User: The target is a UBP-type domain-containing protein from Mesangiospermae.

Target sequence: MAGAGQKRKRLVEVLRDCPYLDTVNRQVLDFDFRKLCSVSLSDLNVYACLVCGKFFQGRGQRSQAYTHSLEAEHHVFINLETEKFYCIPEGYEIQDPSLYDIRNVLNPRFSREETTD

Starting minibinder: NHMIRLLEFMIEILEFMIEILESILRNNPGLSRTMKKRIYRMIDGHEDMIVELNRMIRELKEELHQ

Modelled complex:
Amino acid sequence: MAGAGQKRKRLVEVLRDCPYLDTVNRQVLDFDFRKLCSVSLSDLNVYACLVCGKFFQGRGQRSQAYTHSLEAEHHVFINLETEKFYCIPEGYEIQDPSLYDIRNVLNPRFSREETTD
Amino acid sequence: NHMIRLLEFMIEILEFMIEILESILRNNPGLSRTMKKRIYRMIDGHEDMIVELNRMIRELKEELHQ
């Protein structure tokens, strides 16, 4: 009985989690330069692709992030202003703590190394 | 199903409103940065509503298949 309940919880967790989290590549993420959409060159409402590190404006069906997601098959993004994570093209917010270290890299609530600057 | 069709219609309205907001941004490059930010927040708010409506449609379709 306890094992069955735990198995059902794990299945539900997998179904709620974004299936693309293993595609995130922290090594390509660089938030130190100007955060402009790669296509529109705007810095308004920009998302970073967490798979390739490029920046794209918007997340809706007509947005550059949506187009990038379909063309590259990259699905995990962070909004650079709100720091929320999204699965694109579906558009839902990802609430998985395994991604939250990326917020510290993006937003200057600096590590000890950064505070020595 | 009437509910699913209603939800789909609401999504169409939201998509149209997003198109209007995007057109305002394209046709008015001289808008202040503050106004542009407000418009982008409105667009994202509409996108969030569409995501929720699509979730509701999926749940209803799953119930119909049971």

All structures and outcomes here are computed predictions, not measurements.

Does the binder attach better after V51S?

Advisor: No, it is predicted to attach less well. Val51, on the binder's second helix, packs against the target's Gly91 and Tyr92. Serine instead hydrogen-bonds to the backbone of Glu90 and Gly91, and new bonds form elsewhere with target Gln61 and Arg59. These apparently fail to repay the lost packing, so the starting design remains the baseline.

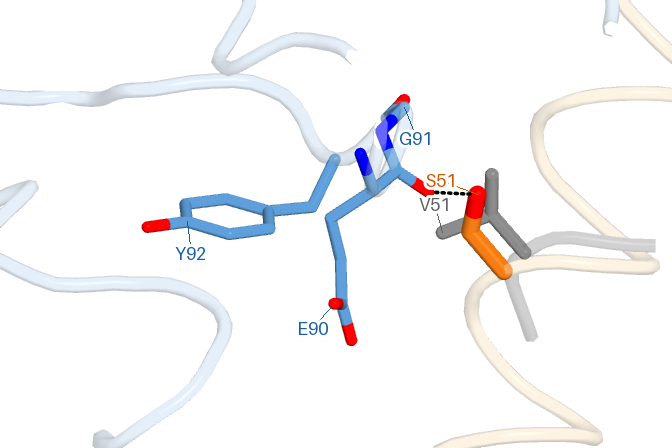
V51S beside target Glu90, Gly91 and Tyr92, with the old side chain gray, the new one orange and target residues blue. Dashes in these pictures mark polar contacts in a single prediction; some don't hold up in repeat predictions, and the text doesn't count them.

User: Up, down or flat: how do R33E, Y40V and D48L together affect binding?

Advisor: Sharply down in the prediction, with no reliable pose. All three sit on the second helix. Arg33 and Asp48 form salt bridges with the target's Asp43 and Arg59, while Tyr40 lies against its Leu44, Asn45 and Gln57. The mutant reverses one charge, removes another and loses the ring, so any of them could be responsible.

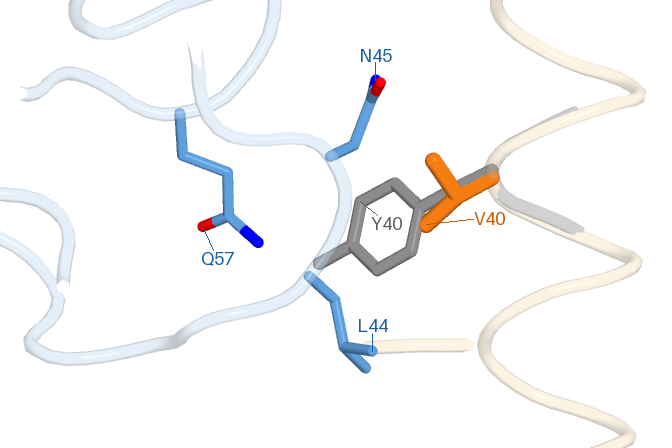
Y40V laid onto the baseline's pose, near target Leu44, Asn45 and Gln57.

User: Would E19L, E22Q and D48L hurt how the binder sticks?

Advisor: Yes, they are predicted to hurt badly, leaving no convincing complex. Glu19 and Glu22, on the first helix, both meet target Arg62, Glu19 through a salt bridge. With Asp48 also gone, the binder loses negative charge facing both Arg59 and Arg62, which plausibly explains the drop.

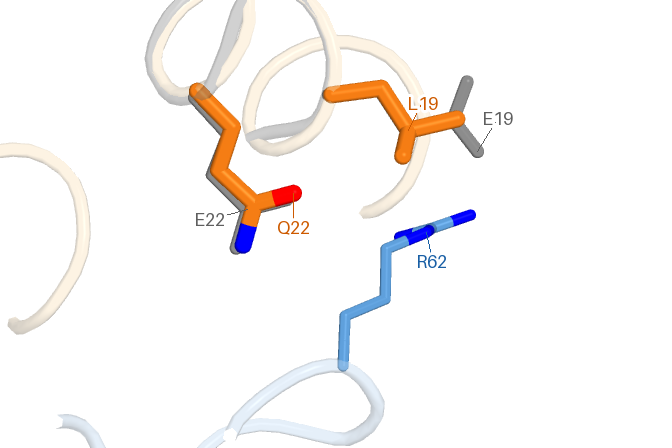
E22Q and E19L laid onto the baseline's pose, near target Arg62.

User: What happens to affinity with E15G, K37E, D44G and D48E?

Advisor: Predicted affinity falls steeply, and the placement becomes uncertain. In the baseline, Glu15 grazes target Gln61, Lys37 rests on Leu44, and Asp44 hydrogen-bonds to Asn45 and Tyr47. Glycine cannot make those side-chain bonds and tends to destabilize helices. D48E keeps its charge but lengthens its reach. These effects cannot be separated here.

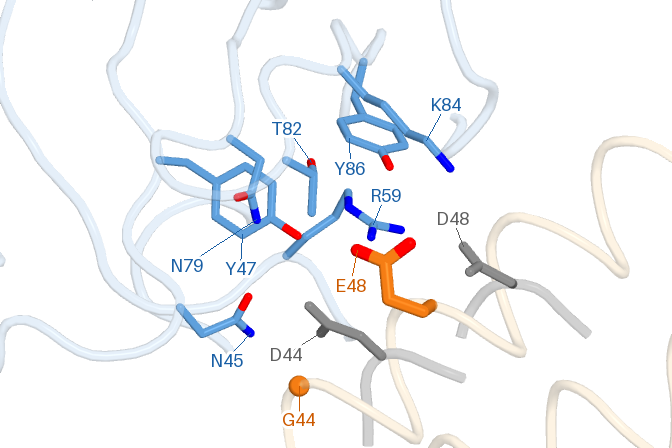
D44G and D48E among target residues including Asn45, Tyr47, Arg59 and Tyr86.

User: Does the binder attach better after E15R?

Advisor: Yes, it is predicted to attach better. Where glutamate on the first helix only brushes target Gln61, the longer arginine hydrogen-bonds to it, which is the likely gain. This mutant becomes the baseline.

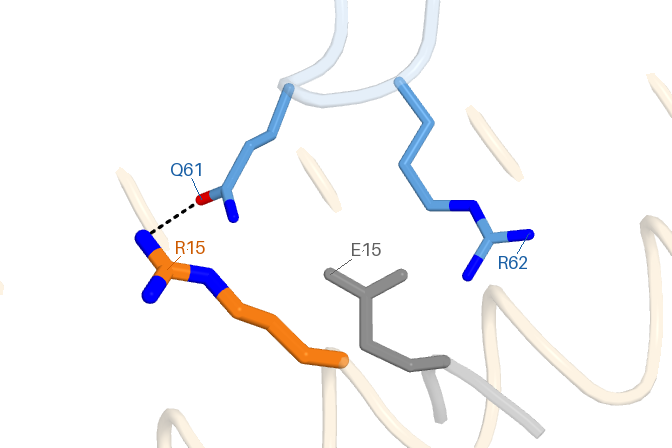
E15R beside target Gln61 and Arg62.

User: Up, down or flat for R15T, R33K, Y40S and D48Y?

Advisor: Far down, by the prediction, with no dependable pose. Threonine probably cannot reach target Gln61, serine cannot cover Leu44 and Asn45 as a ring does, and tyrosine offers Arg59 no charge. Lysine at 33 could still pair with target Asp43, but the other mutations obscure its effect.

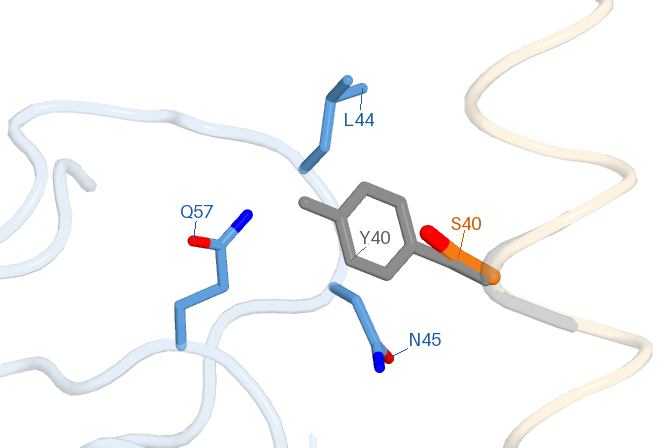
Y40S laid onto the baseline's pose, near target Leu44, Asn45 and Gln57.

User: Would V51I hurt?

Advisor: Yes, it is predicted to hurt. Isoleucine still packs against target Gly91 but loses Tyr92, and a salt bridge between binder Glu22 and target Arg62 also goes. Serine lost Tyr92 too, suggesting that fitting against this ring matters more than being hydrophobic. Val51 stays.

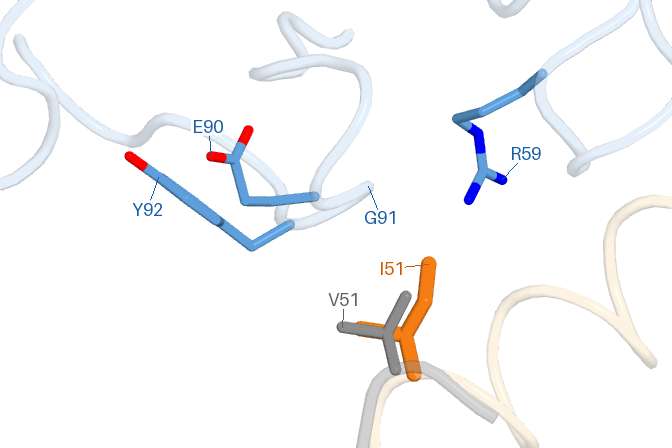
V51I near target Arg59, Glu90, Gly91 and Tyr92.

User: What happens to affinity with E47L?

Advisor: Predicted affinity holds about steady. Glu47, midway along the second helix, rests on target Gly60, and leucine adds packing against Arg59. Meanwhile, binder Glu19 and Glu22 lose their salt bridges to Arg62. The gain and loss may cancel, and the baseline is unchanged.

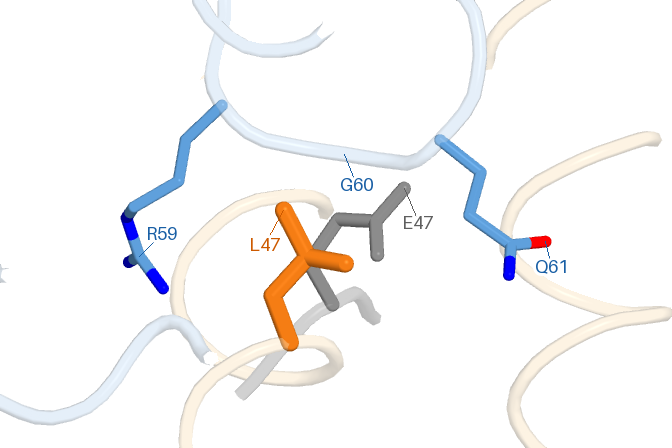
E47L beside target Arg59, Gly60 and Gln61.

User: Does the binder attach better after D44H?

Advisor: No, it is predicted to attach far less well, and no credible pose remains. Asp44's small carboxylate accepts hydrogen bonds from target Asn45 and Tyr47. Histidine is bulkier and usually uncharged, so it probably cannot reproduce that arrangement. As the only mutation, it shows how sensitive this position is.

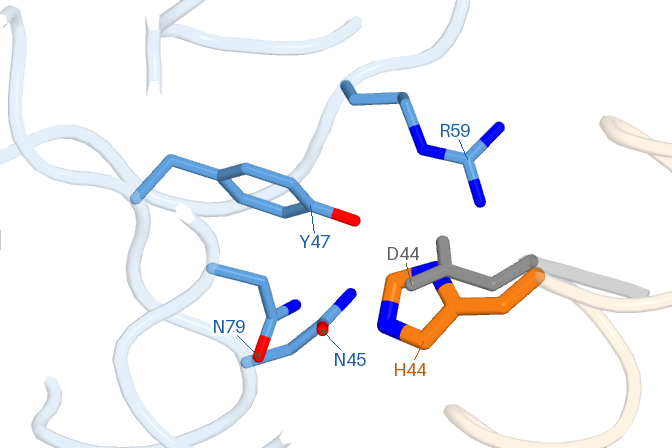
D44H laid onto the baseline's pose, near target Asn45, Tyr47, Arg59 and Asn79.

User: Up, down or flat for R15E, F16L, R26Y and E47L?

Advisor: Up, in the prediction. Returning to Glu15 gives up the hydrogen bond to target Gln61, and neither residue at 16 makes lasting contact. R26Y, on the first helix, removes a positive charge near target Arg62, while Leu47 packs against Arg59 and Gly60. Since E47L alone changed little, relief of repulsion is an appealing but unproven explanation. All four mutations enter the baseline.

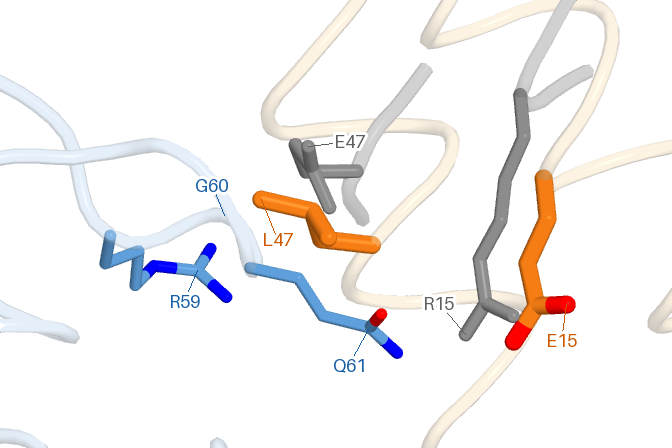
E47L and R15E near target Arg59, Gly60 and Gln61.

User: Would L6M, E12R and R33Y hurt?

Advisor: No, they are predicted to have little effect. Positions 6 and 12, on the first helix, stay clear of the target. Tyr33 trades the salt bridge with target Asp43 for a hydrogen bond and packing, keeping contact with Leu44. Binder Lys37 also gains a salt bridge to Glu81. Position 33 seems able to do without its charge, but the baseline stands.

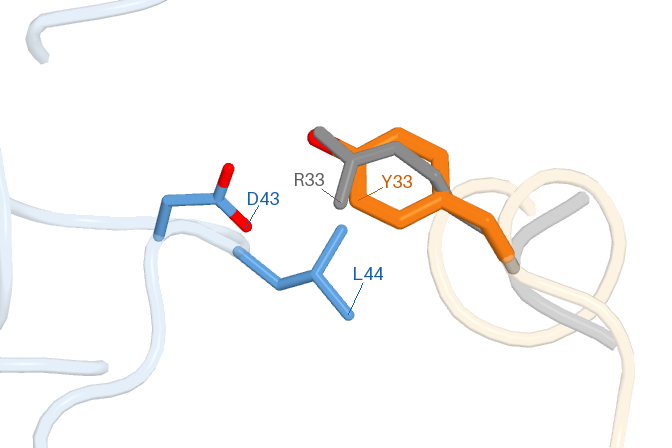
R33Y beside target Asp43 and Leu44.

User: What happens to affinity with K36F, E52M and Q66K?

Advisor: It is predicted to fall. Phe36 packs against target Leu44 as lysine does, while position 52 and the terminal position 66 make no stable contact either way. The binder shifts, however, and its Glu19 loses both packing and salt bridge with Arg62. That may be the cost, though which mutation causes the shift is unclear.

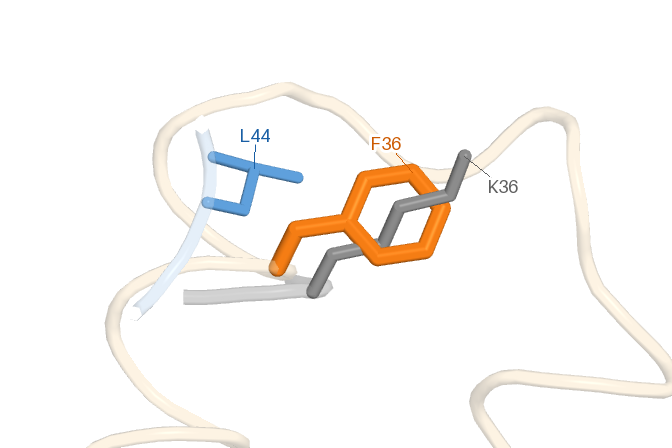
K36F beside target Leu44.

User: Does the binder attach better after E22M, K36D, R55I and E62D?

Advisor: No, predicted attachment is much poorer, with no trustworthy pose. In this baseline, Glu22 only skims target Arg62, and binder positions 55 and 62 lack steady contacts. K36D replaces a long side chain resting on target Leu44 with a short acid, perhaps near enough to Asp43 to repel it. The contacts alone do not explain so large a drop.

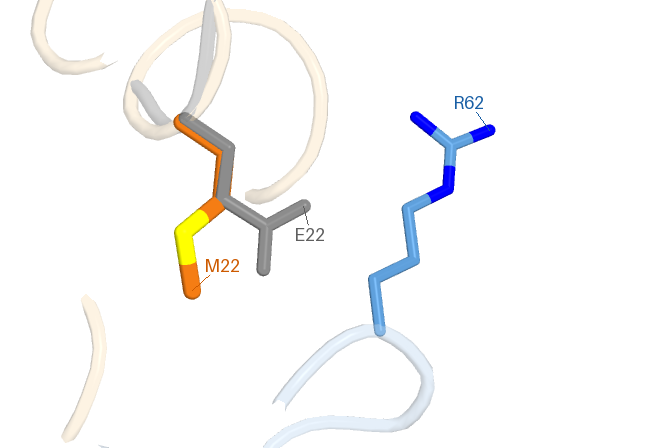
E22M laid onto the baseline's pose, near target Arg62.

User: Up, down or flat for Y40H?

Advisor: Flat, as modelled. Histidine keeps the packing against target Leu44 and Asn45 but drops the hydrogen bond to Gln57, and binder Arg41 loses its salt bridge to Glu81. This suggests that a ring against the target matters more than either polar contact. Tyr40 stays in the baseline.

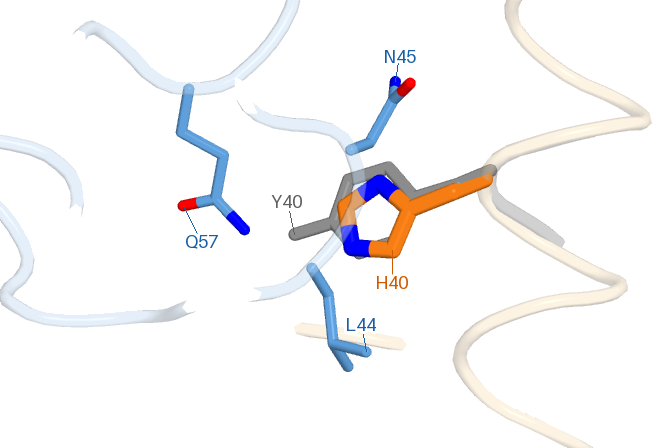
Y40H beside target Leu44, Asn45 and Gln57.

User: Would L6M, V51N and N54R hurt?

Advisor: No, they are predicted to help. Asn51 hydrogen-bonds to the backbone of target Gly91 while keeping the Tyr92 packing that serine and isoleucine lost. Arg54 makes only glancing contact with Glu90, and Met6 makes no steady contact. The pose also shifts: binder Glu19 leaves Arg62 and Leu47 leaves Gly60, while Glu22 settles against Gly60 and bonds to the backbone of Gln61 and Arg62. No single mutation can take the credit, and all three join the baseline.

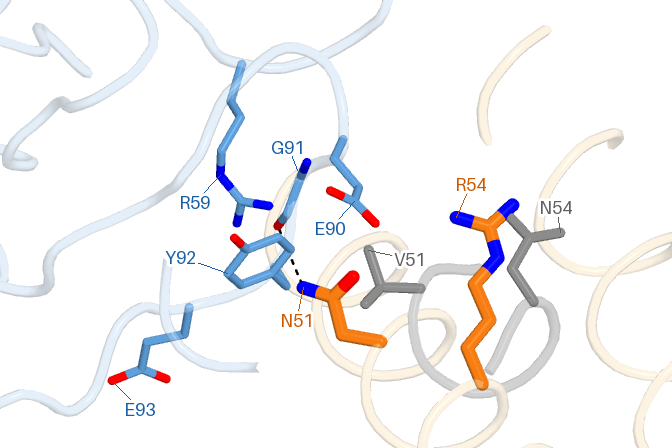
V51N and N54R near target residues including Glu90, Gly91 and Tyr92.

User: What happens to affinity with Y40F, I43M and L47Y?

Advisor: Predicted affinity falls a long way, and the pose is no longer reliable. Phenylalanine cannot hydrogen-bond to target Gln57, although histidine lost that bond at little cost. Ile43 only brushes target Gly60 and Leu47 packs against Arg59, so longer or bulkier replacements might crowd this loop. That remains a guess, as the mutations arrive together.

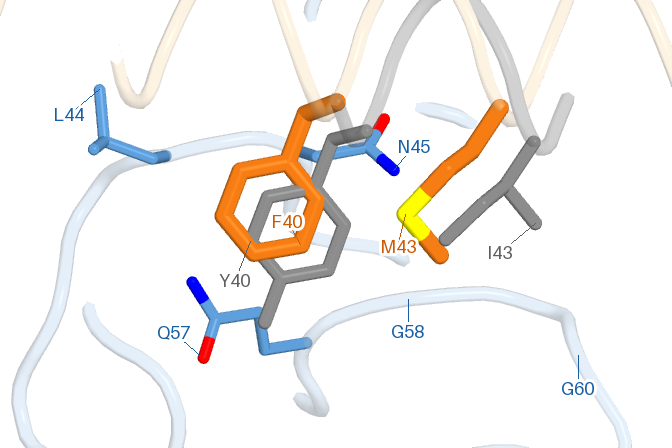
Y40F and I43M near target Leu44, Asn45, Gln57, Gly58 and Gly60.

User: Does the binder attach better after R33E, K37I, L47V and R55L?

Advisor: No, it is predicted to attach less well. Glu33 keeps touching target Leu44 but loses the salt bridge to Asp43. Ile37 meets Asn45 instead of Leu44, Val47 packs against Arg59 and Gly91, and Leu55 reaches Val12 and Leu15. Binder Asn51 moves its backbone bond from Gly91 to Glu90, while Asp44 and Glu59 gain packing against target Arg59 and Arg8. The added packing may not offset placing an acid near Asp43, so the baseline stays.

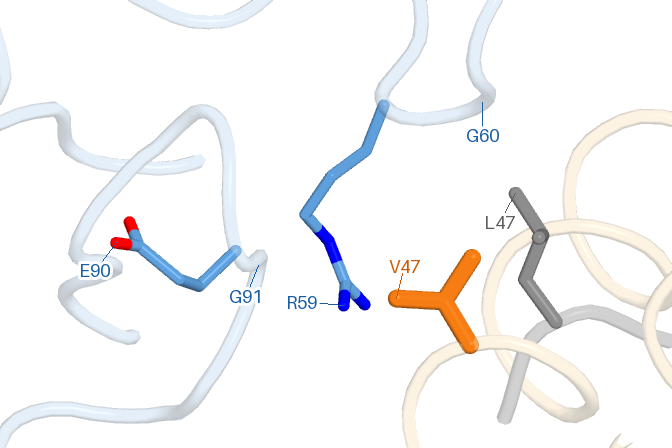
L47V near target Arg59, Gly60, Glu90 and Gly91.

User: Which design is best overall, and what does this target want?

Advisor: The best carries L6M, F16L, R26Y, E47L, V51N and N54R. It is predicted to bind far better than the start, with a confidently modelled interface.

Final sequence: NHMIRMLEFMIEILELMIEILESILYNNPGLSRTMKKRIYRMIDGHLDMINELRRMIRELKEELHQ

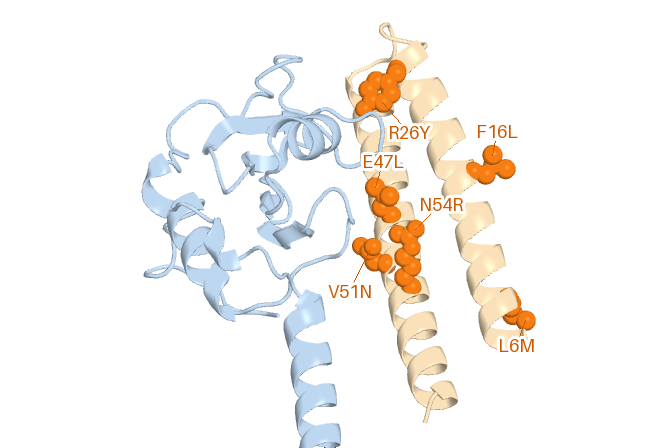
The final complex, with the target pale blue, the binder pale orange and side chains that differ from the start as orange spheres.

The predictions favor a second helix anchored by small acids. Asp44 bonds to the target's Asn45, Tyr47 and Arg59, and has the clearest support. Asp48 pairs with Arg59 and bonds to Tyr86; every mutant replacing it fares far worse, though always alongside other mutations.

Against target Leu44, they favor a polar ring at binder position 40, tyrosine or histidine, with long side chains at 33, 36 and 37. Arginine or tyrosine at 33 can also engage Asp43. Further along, leucine or glutamate suits 47, and 51 appears to need contact with target Tyr92, which asparagine combines with a bond to Gly91.

On the first helix, the favored design has Glu22 bonding to the backbone of target Gln61 and Arg62, and uncharged Tyr26 packing against Arg62. Binder Arg58 still sits near target Arg16, a possible repulsion left untested.

The predictions argue against histidine at 44 and serine or isoleucine at 51. Less directly, they discourage small residues at 40, acids facing target Asp43, and stripping away the acids that face Arg59 and Arg62.